Biochemist: The target is TsaE, a tRNA threonylcarbamoyladenosine biosynthesis protein from Rhodobacterales: MCSRSVSLTLSSSDETASLARHIAPLLTAGDVLLLDGPIGAGKSFFARTLILDLLPVPEDIPSPTFTLVQIYDAPDFEIWHCDLYRLSTPYEVQELGIEDAFQDAVCLIEWPDRLGDLTPPDALTLALSLTDMPGERNAVITATDPKWFPLLESLDV

The starting design is an 86-residue minibinder: MSYEEGRREFLELLRRVAKRAKKKDEEKFAKHLAFQAAFLAKSEEGKEILKEIFEEYGVEFDEDFDPEEIKKKAYEGIRDLVKEIE

Predicted structure:
Amino acid sequence: MCSRSVSLTLSSSDETASLARHIAPLLTAGDVLLLDGPIGAGKSFFARTLILDLLPVPEDIPSPTFTLVQIYDAPDFEIWHCDLYRLSTPYEVQELGIEDAFQDAVCLIEWPDRLGDLTPPDALTLALSLTDMPGERNAVITATDPKWFPLLESLDV
Amino acid sequence: MSYEEGRREFLELLRRVAKRAKKKDEEKFAKHLAFQAAFLAKSEEGKEILKEIFEEYGVEFDEDFDPEEIKKKAYEGIRDLVKEIE
């Protein structure tokens, strides 16, 4: 099984938003995005931008700070935005019904390490990191499932 | 973060998921909301948020309930909230 990766430099939050808007229209039910990176790397901003792009009417998109999961109704599927930072065990992931959502919804998962063995092998991973330049981020986008390879090729420069 | 942000987060979750529960899989989504309520209730701030929301919708809430009782009350209360949400 071969992994593919593309590395990007995102010079500003506008470029982070452009990446989200590039990916959003390619998504369909069953797609999972794993959003990895430290606090402040832009994971929630990326997720909010992607959700807003998919919603037919602009909505207030609160980050899941006190909640673990927020669910949105896009025209063709649900969007589950999950922040797993505070979870301690895989049992809690199962109680939330997140595994079922992997099959039926678009899932945006922050702090995906908490999934452990529940991690979908066909997920796309976006790893964001900060650089020395203010506002700049590095993005590494990784997939093993061939369904993502056209996206990765579209980003390869 | 702030009390008002947490209250807004949970109300938005409740509104969106209760709407789906009315359409399909009511038990599944009620259990989902009940688990998130019980998780929120692990803190004193979270318990206050739940109390105010439940009281706003006429659902009884006892701050001394343990997590399993909170989950049960949230499950029961969500069924009542579904009746009141479009």

Where do they meet?

Structural biologist: The binder's first two helices lie against the target's loop from Glu59 to Leu68, the strand that follows, and a helix bearing Glu92 and Leu96. Every structure and effect here is computed, not measured. Each step makes one swap in the baseline, the best design so far.

Biochemist: Does E9S increase binding, decrease it, or leave it unchanged?

Structural biologist: A decrease is predicted. Glu9, in the binder's first helix, hydrogen-bonds to the target's backbone at Thr65, Phe66 and Thr67, and to both threonine side chains. Serine gives no reliable docked structure. It is probably too short to replace a carboxylate that accepts several hydrogen bonds at once.

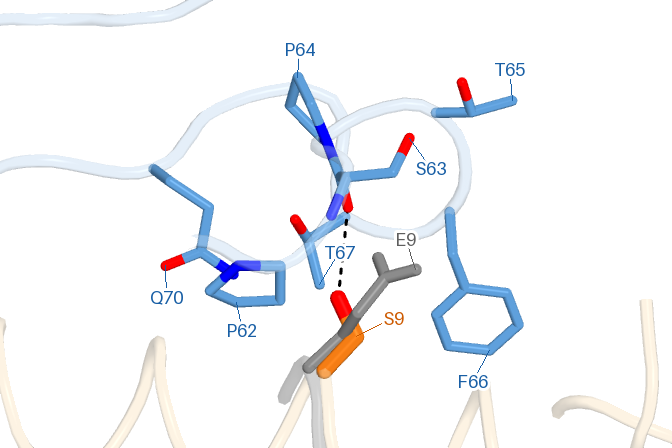
E9S beside the target's Pro62 to Thr67 and Gln70, with the old side chain gray, the new one orange and target residues blue. Here and below, any dashes link polar atoms that lie close in one sampled model; the discussion ignores those that don't recur across predictions.

Biochemist: Might S2Y be expected to bind more poorly?

Structural biologist: No, predicted binding is similar. At the start of the first helix, serine and tyrosine both just graze the target's Phe66, so the ring finds little to do. We keep Ser2.

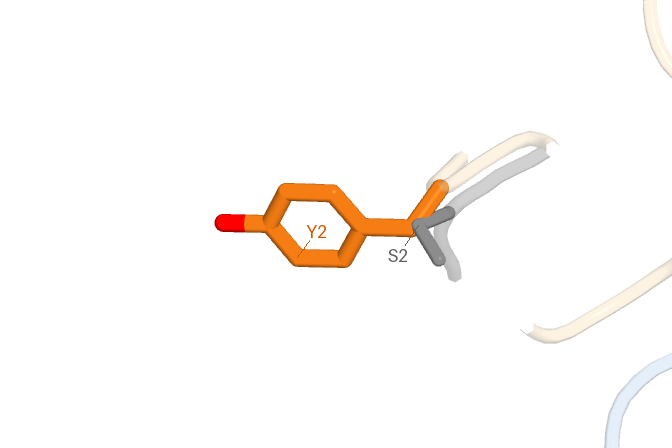
S2Y, with no target residue near enough to draw.

Biochemist: True or false: with Q36H, the binder no longer binds as well as the baseline.

Structural biologist: True, its predicted binding is far weaker. Gln36, in the binder's second helix, hydrogen-bonds to the backbone of the target's Leu68 and Val69 and rests against Val69 and Leu96. With histidine, the complex cannot be placed with confidence. A rigid ring likely cannot reproduce the amide's reach and geometry.

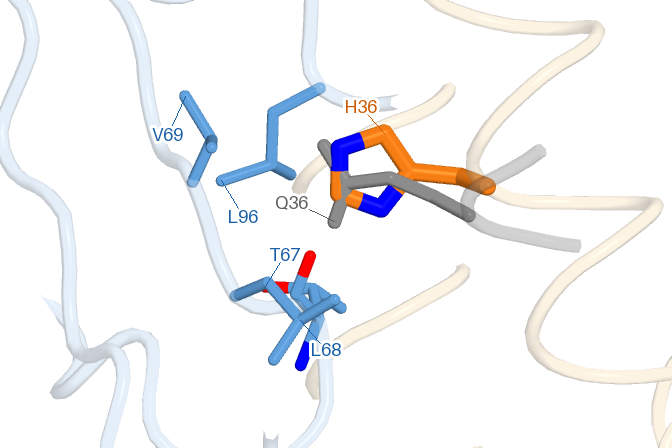
Q36H beside the target's Thr67, Leu68, Val69 and Leu96.

Biochemist: What should E5S do to complex formation?

Structural biologist: It is predicted to have essentially no effect. Neither residue at this first-helix position makes a lasting contact with the target, and Glu5 stays.

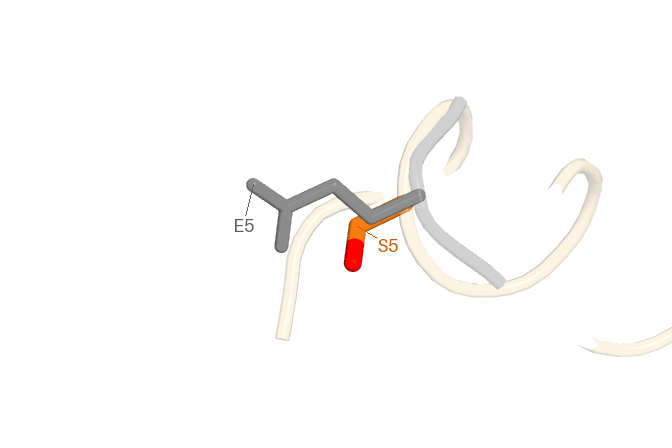
E5S, with no target residue within drawing distance.

Biochemist: True or false: H32F would outperform the baseline.

Structural biologist: False, it is predicted to underperform. His32, in the binder's second helix, nestles among the target's Val69, Ile71, Trp80 and Leu96. That greasy setting might seem to suit phenylalanine, but histidine also hydrogen-bonds to the Leu96 backbone, which phenylalanine's ring cannot do. The variant has no dependable pose, perhaps for that reason.

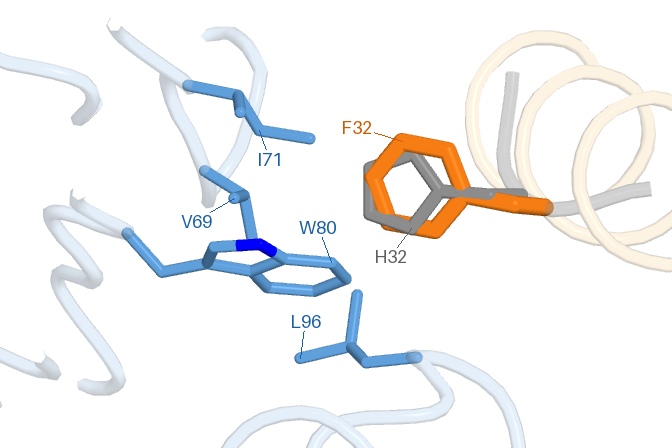
H32F among the target's Val69, Ile71, Trp80 and Leu96.

Biochemist: Does F39L leave binding better or worse?

Structural biologist: Worse, by prediction. Further along that helix, the binder's Phe39 lies against the target's Leu68, Arg86 and Leu87. With leucine the docking becomes uncertain, suggesting that this patch needs a broad ring as well as hydrophobicity.

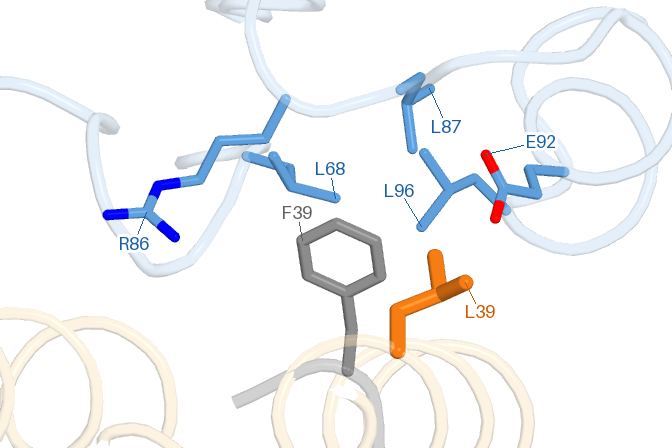
F39L near the target's Leu68, Arg86, Leu87, Glu92 and Leu96.

Biochemist: How would you classify the effect of E9I?

Structural biologist: Predicted binding decreases, and no trustworthy arrangement emerges. Isoleucine offers more packing surface than serine, but its side chain can make none of glutamate's hydrogen bonds to the target loop. Nonpolar bulk appears to be no substitute.

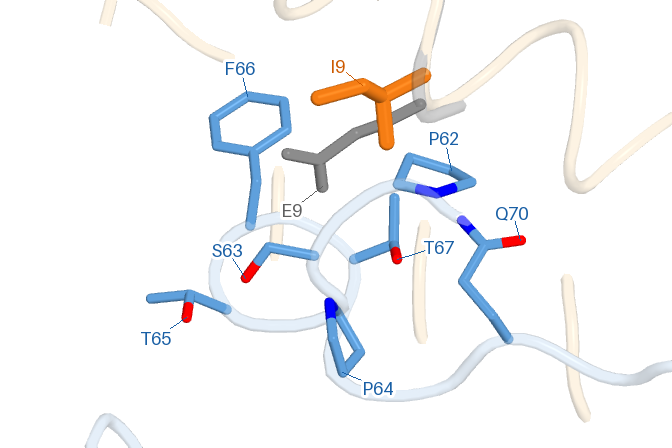
E9I beside the target's Pro62 to Thr67 and Gln70.

Biochemist: Would you expect poorer binding from R20L?

Structural biologist: No, it is predicted to bind far better, and it becomes the baseline. Arg20, in the binder's first helix, forms salt bridges with the target's Asp73 and Glu78. Leucine gives these up and sits against Ile71 and Asp73. Meanwhile the binder's Lys23 and Lys24 pair with Asp73, and its Phe29 reaches Ile71. A compact nonpolar residue may let the surfaces fit more snugly while its neighbours handle the charge.

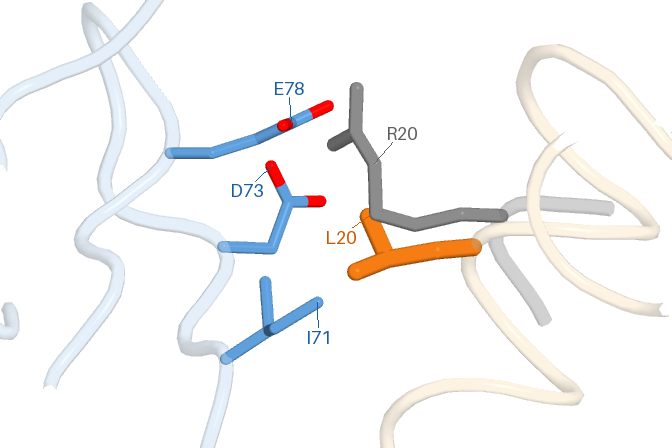
R20L with the target's Ile71, Asp73 and Glu78.

Biochemist: True or false: L40Y makes it bind less well than this new baseline.

Structural biologist: True, much less well in the prediction. Leucine and tyrosine at this second-helix position both lean on the target's Phe66, so the contacts don't explain the drop. The larger, more polar side chain may simply fit badly.

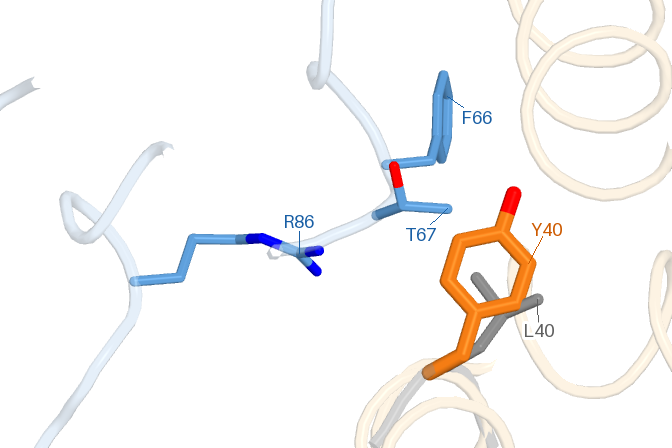
L40Y near the target's Phe66, Thr67 and Arg86.

Biochemist: What is your prediction for complex formation with E9D?

Structural biologist: It is predicted to be strongly disfavoured. Aspartate keeps the charge but is one carbon shorter. The packing and hydrogen bonds along the target's Pro64 to Thr67 vanish, leaving only the bond from the binder's backbone to the target's Gln70. Together with serine and isoleucine, this suggests that both the carboxylate and its reach matter.

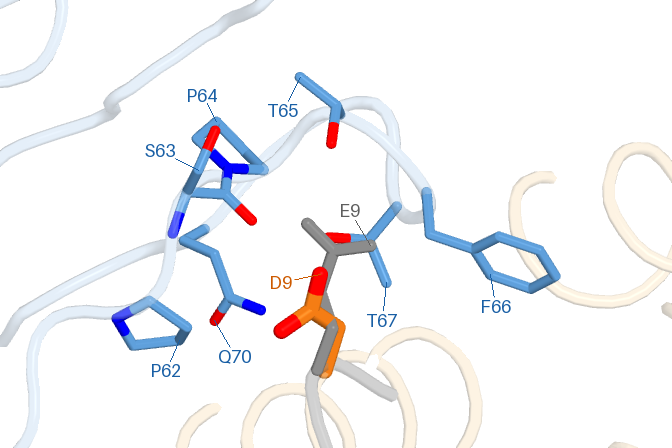
E9D beside the target's Pro62 to Thr67 and Gln70.

Biochemist: True or false: Q36M would beat the baseline.

Structural biologist: False, it is computed to fall short. Methionine still touches the target's Val69 but loses Leu96 and both backbone hydrogen bonds. Elsewhere, the binder's Glu9 and Arg16 lose their hydrogen bonds to the target's Gln70, and its Val17 leaves Ile71. New contacts, including a salt bridge from the binder's Lys28 to the target's Glu78, do not compensate. As with histidine, the missing amide seems the likely cause.

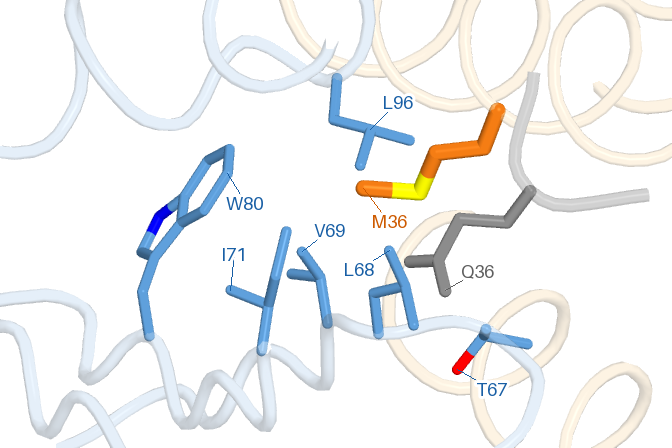
Q36M near the target's Leu68, Val69, Ile71, Trp80 and Leu96.

Biochemist: Tell me whether L20D leaves binding better or worse.

Structural biologist: Far worse is the prediction, with no convincing docked structure. Aspartate removes leucine's nonpolar contact with the target's Ile71 and brings negative charge near Asp73 and Glu78. Repulsion could explain why aspartate fares so poorly at a site where arginine can still dock.

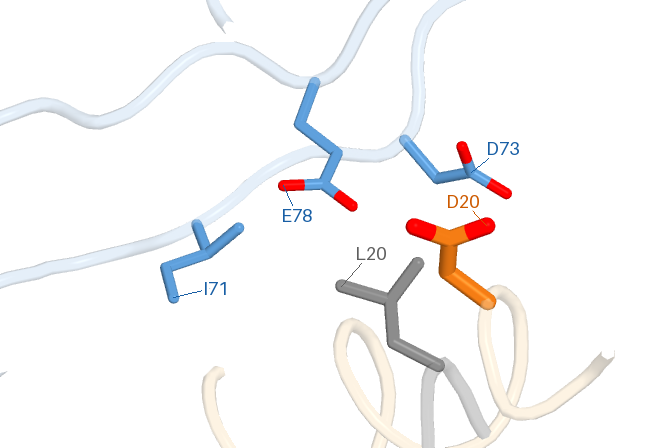
L20D laid onto the earlier design's pose, with the target's Ile71, Asp73 and Glu78.

Biochemist: Is binding increased, decreased or unchanged by F65K?

Structural biologist: About unchanged, as modelled. This position is in a binder loop, and neither residue steadily touches the target. The binder's Gln36 gains packing against the target's Leu68, while its Lys24 loses the salt bridge to Asp73. The baseline stands.

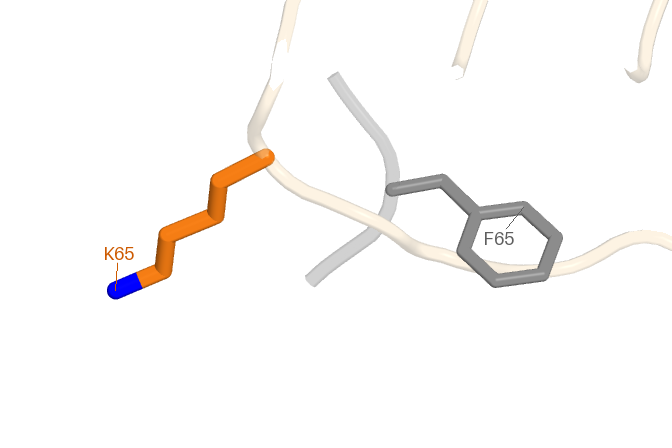
F65K, with no target residue close enough to show.

Biochemist: Might R16K bind more poorly?

Structural biologist: Yes, poorer binding is expected. From the binder's first helix, Arg16 forms a salt bridge with the target's Glu59, hydrogen-bonds to Gln70 and the Asp60 backbone, and lies against Tyr72. Lysine only brushes these residues. It keeps the charge, but presumably lacks the reach and multiple donors of arginine's flat guanidinium group.

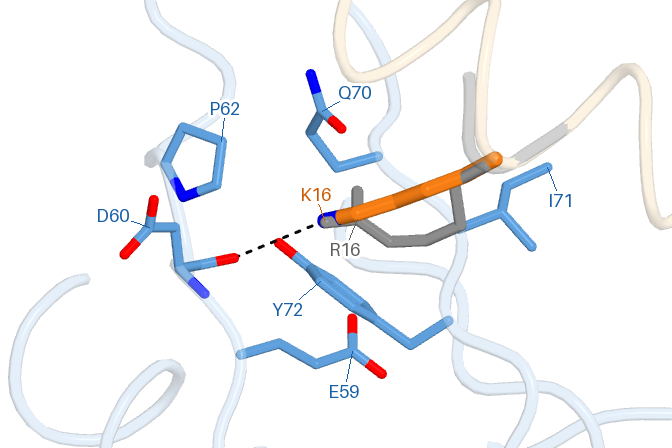
R16K near the target's Glu59, Asp60, Gln70, Ile71 and Tyr72.

Biochemist: True or false: with F65L, the binder no longer binds as well as the baseline.

Structural biologist: False, it is predicted to bind better, and we keep the swap. Like phenylalanine, leucine makes no steady target contact from this loop. The binder's Gln36 gains packing against the target's Leu68, but that also happens with lysine, which brings no improvement. The contacts therefore leave the gain unexplained, though an indirect effect on the binder's shape is possible.

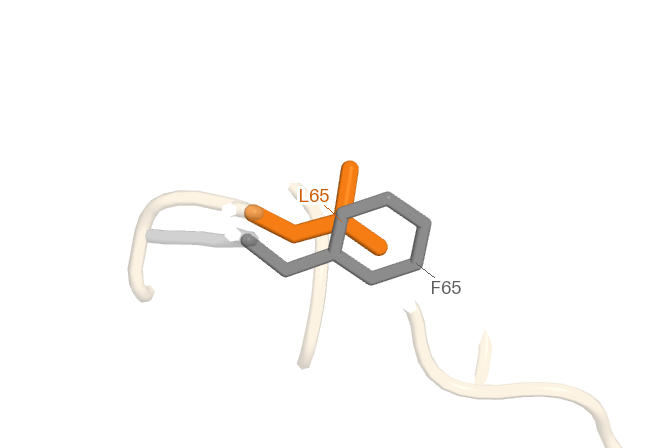
F65L, with no target residue near enough to appear.

Biochemist: Which design comes out best overall?

Structural biologist: The one carrying R20L and F65L, which has a confidently modelled interface and far better predicted binding than the start: MSYEEGRREFLELLRRVAKLAKKKDEEKFAKHLAFQAAFLAKSEEGKEILKEIFEEYGVEFDEDLDPEEIKKKAYEGIRDLVKEIE

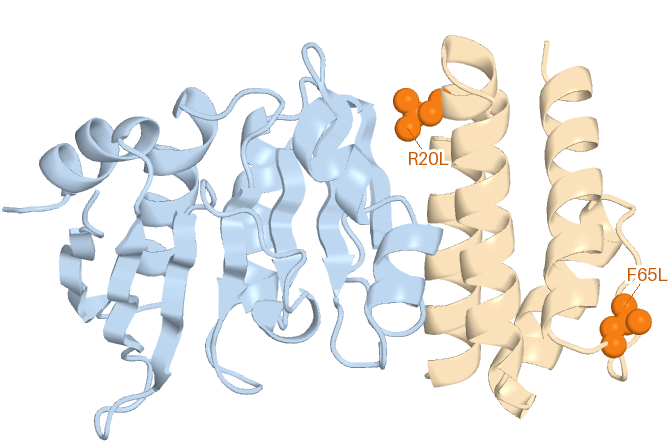
The whole final complex, with the target pale blue, the binder pale orange and the side chains that differ from the start as orange spheres.

Biochemist: So what does this target want from a binder?

Structural biologist: The predictions favour precisely placed polar groups amid hydrophobic packing. On the binder, that means glutamate at 9 for the target's Thr65 to Thr67, glutamine at 36 for the Leu68 and Val69 backbone, histidine at 32 for the Leu96 backbone, and arginine at 16 for Glu59 and Gln70. They favour phenylalanine at 39, leucine at 40, and leucine at 20, with nearby lysines meeting the target's Asp73 and Glu78. Leucine also helps at binder position 65, for unclear reasons, while 2 and 5 tolerate the swaps tried.

They argue against an acid at 20, tyrosine at 40, a smaller aliphatic residue at 39, and nonpolar replacements for the hydrogen-bonding side chains at 9, 32 and 36. At 9 and 16, even a swap that preserves the charge weakens predicted binding.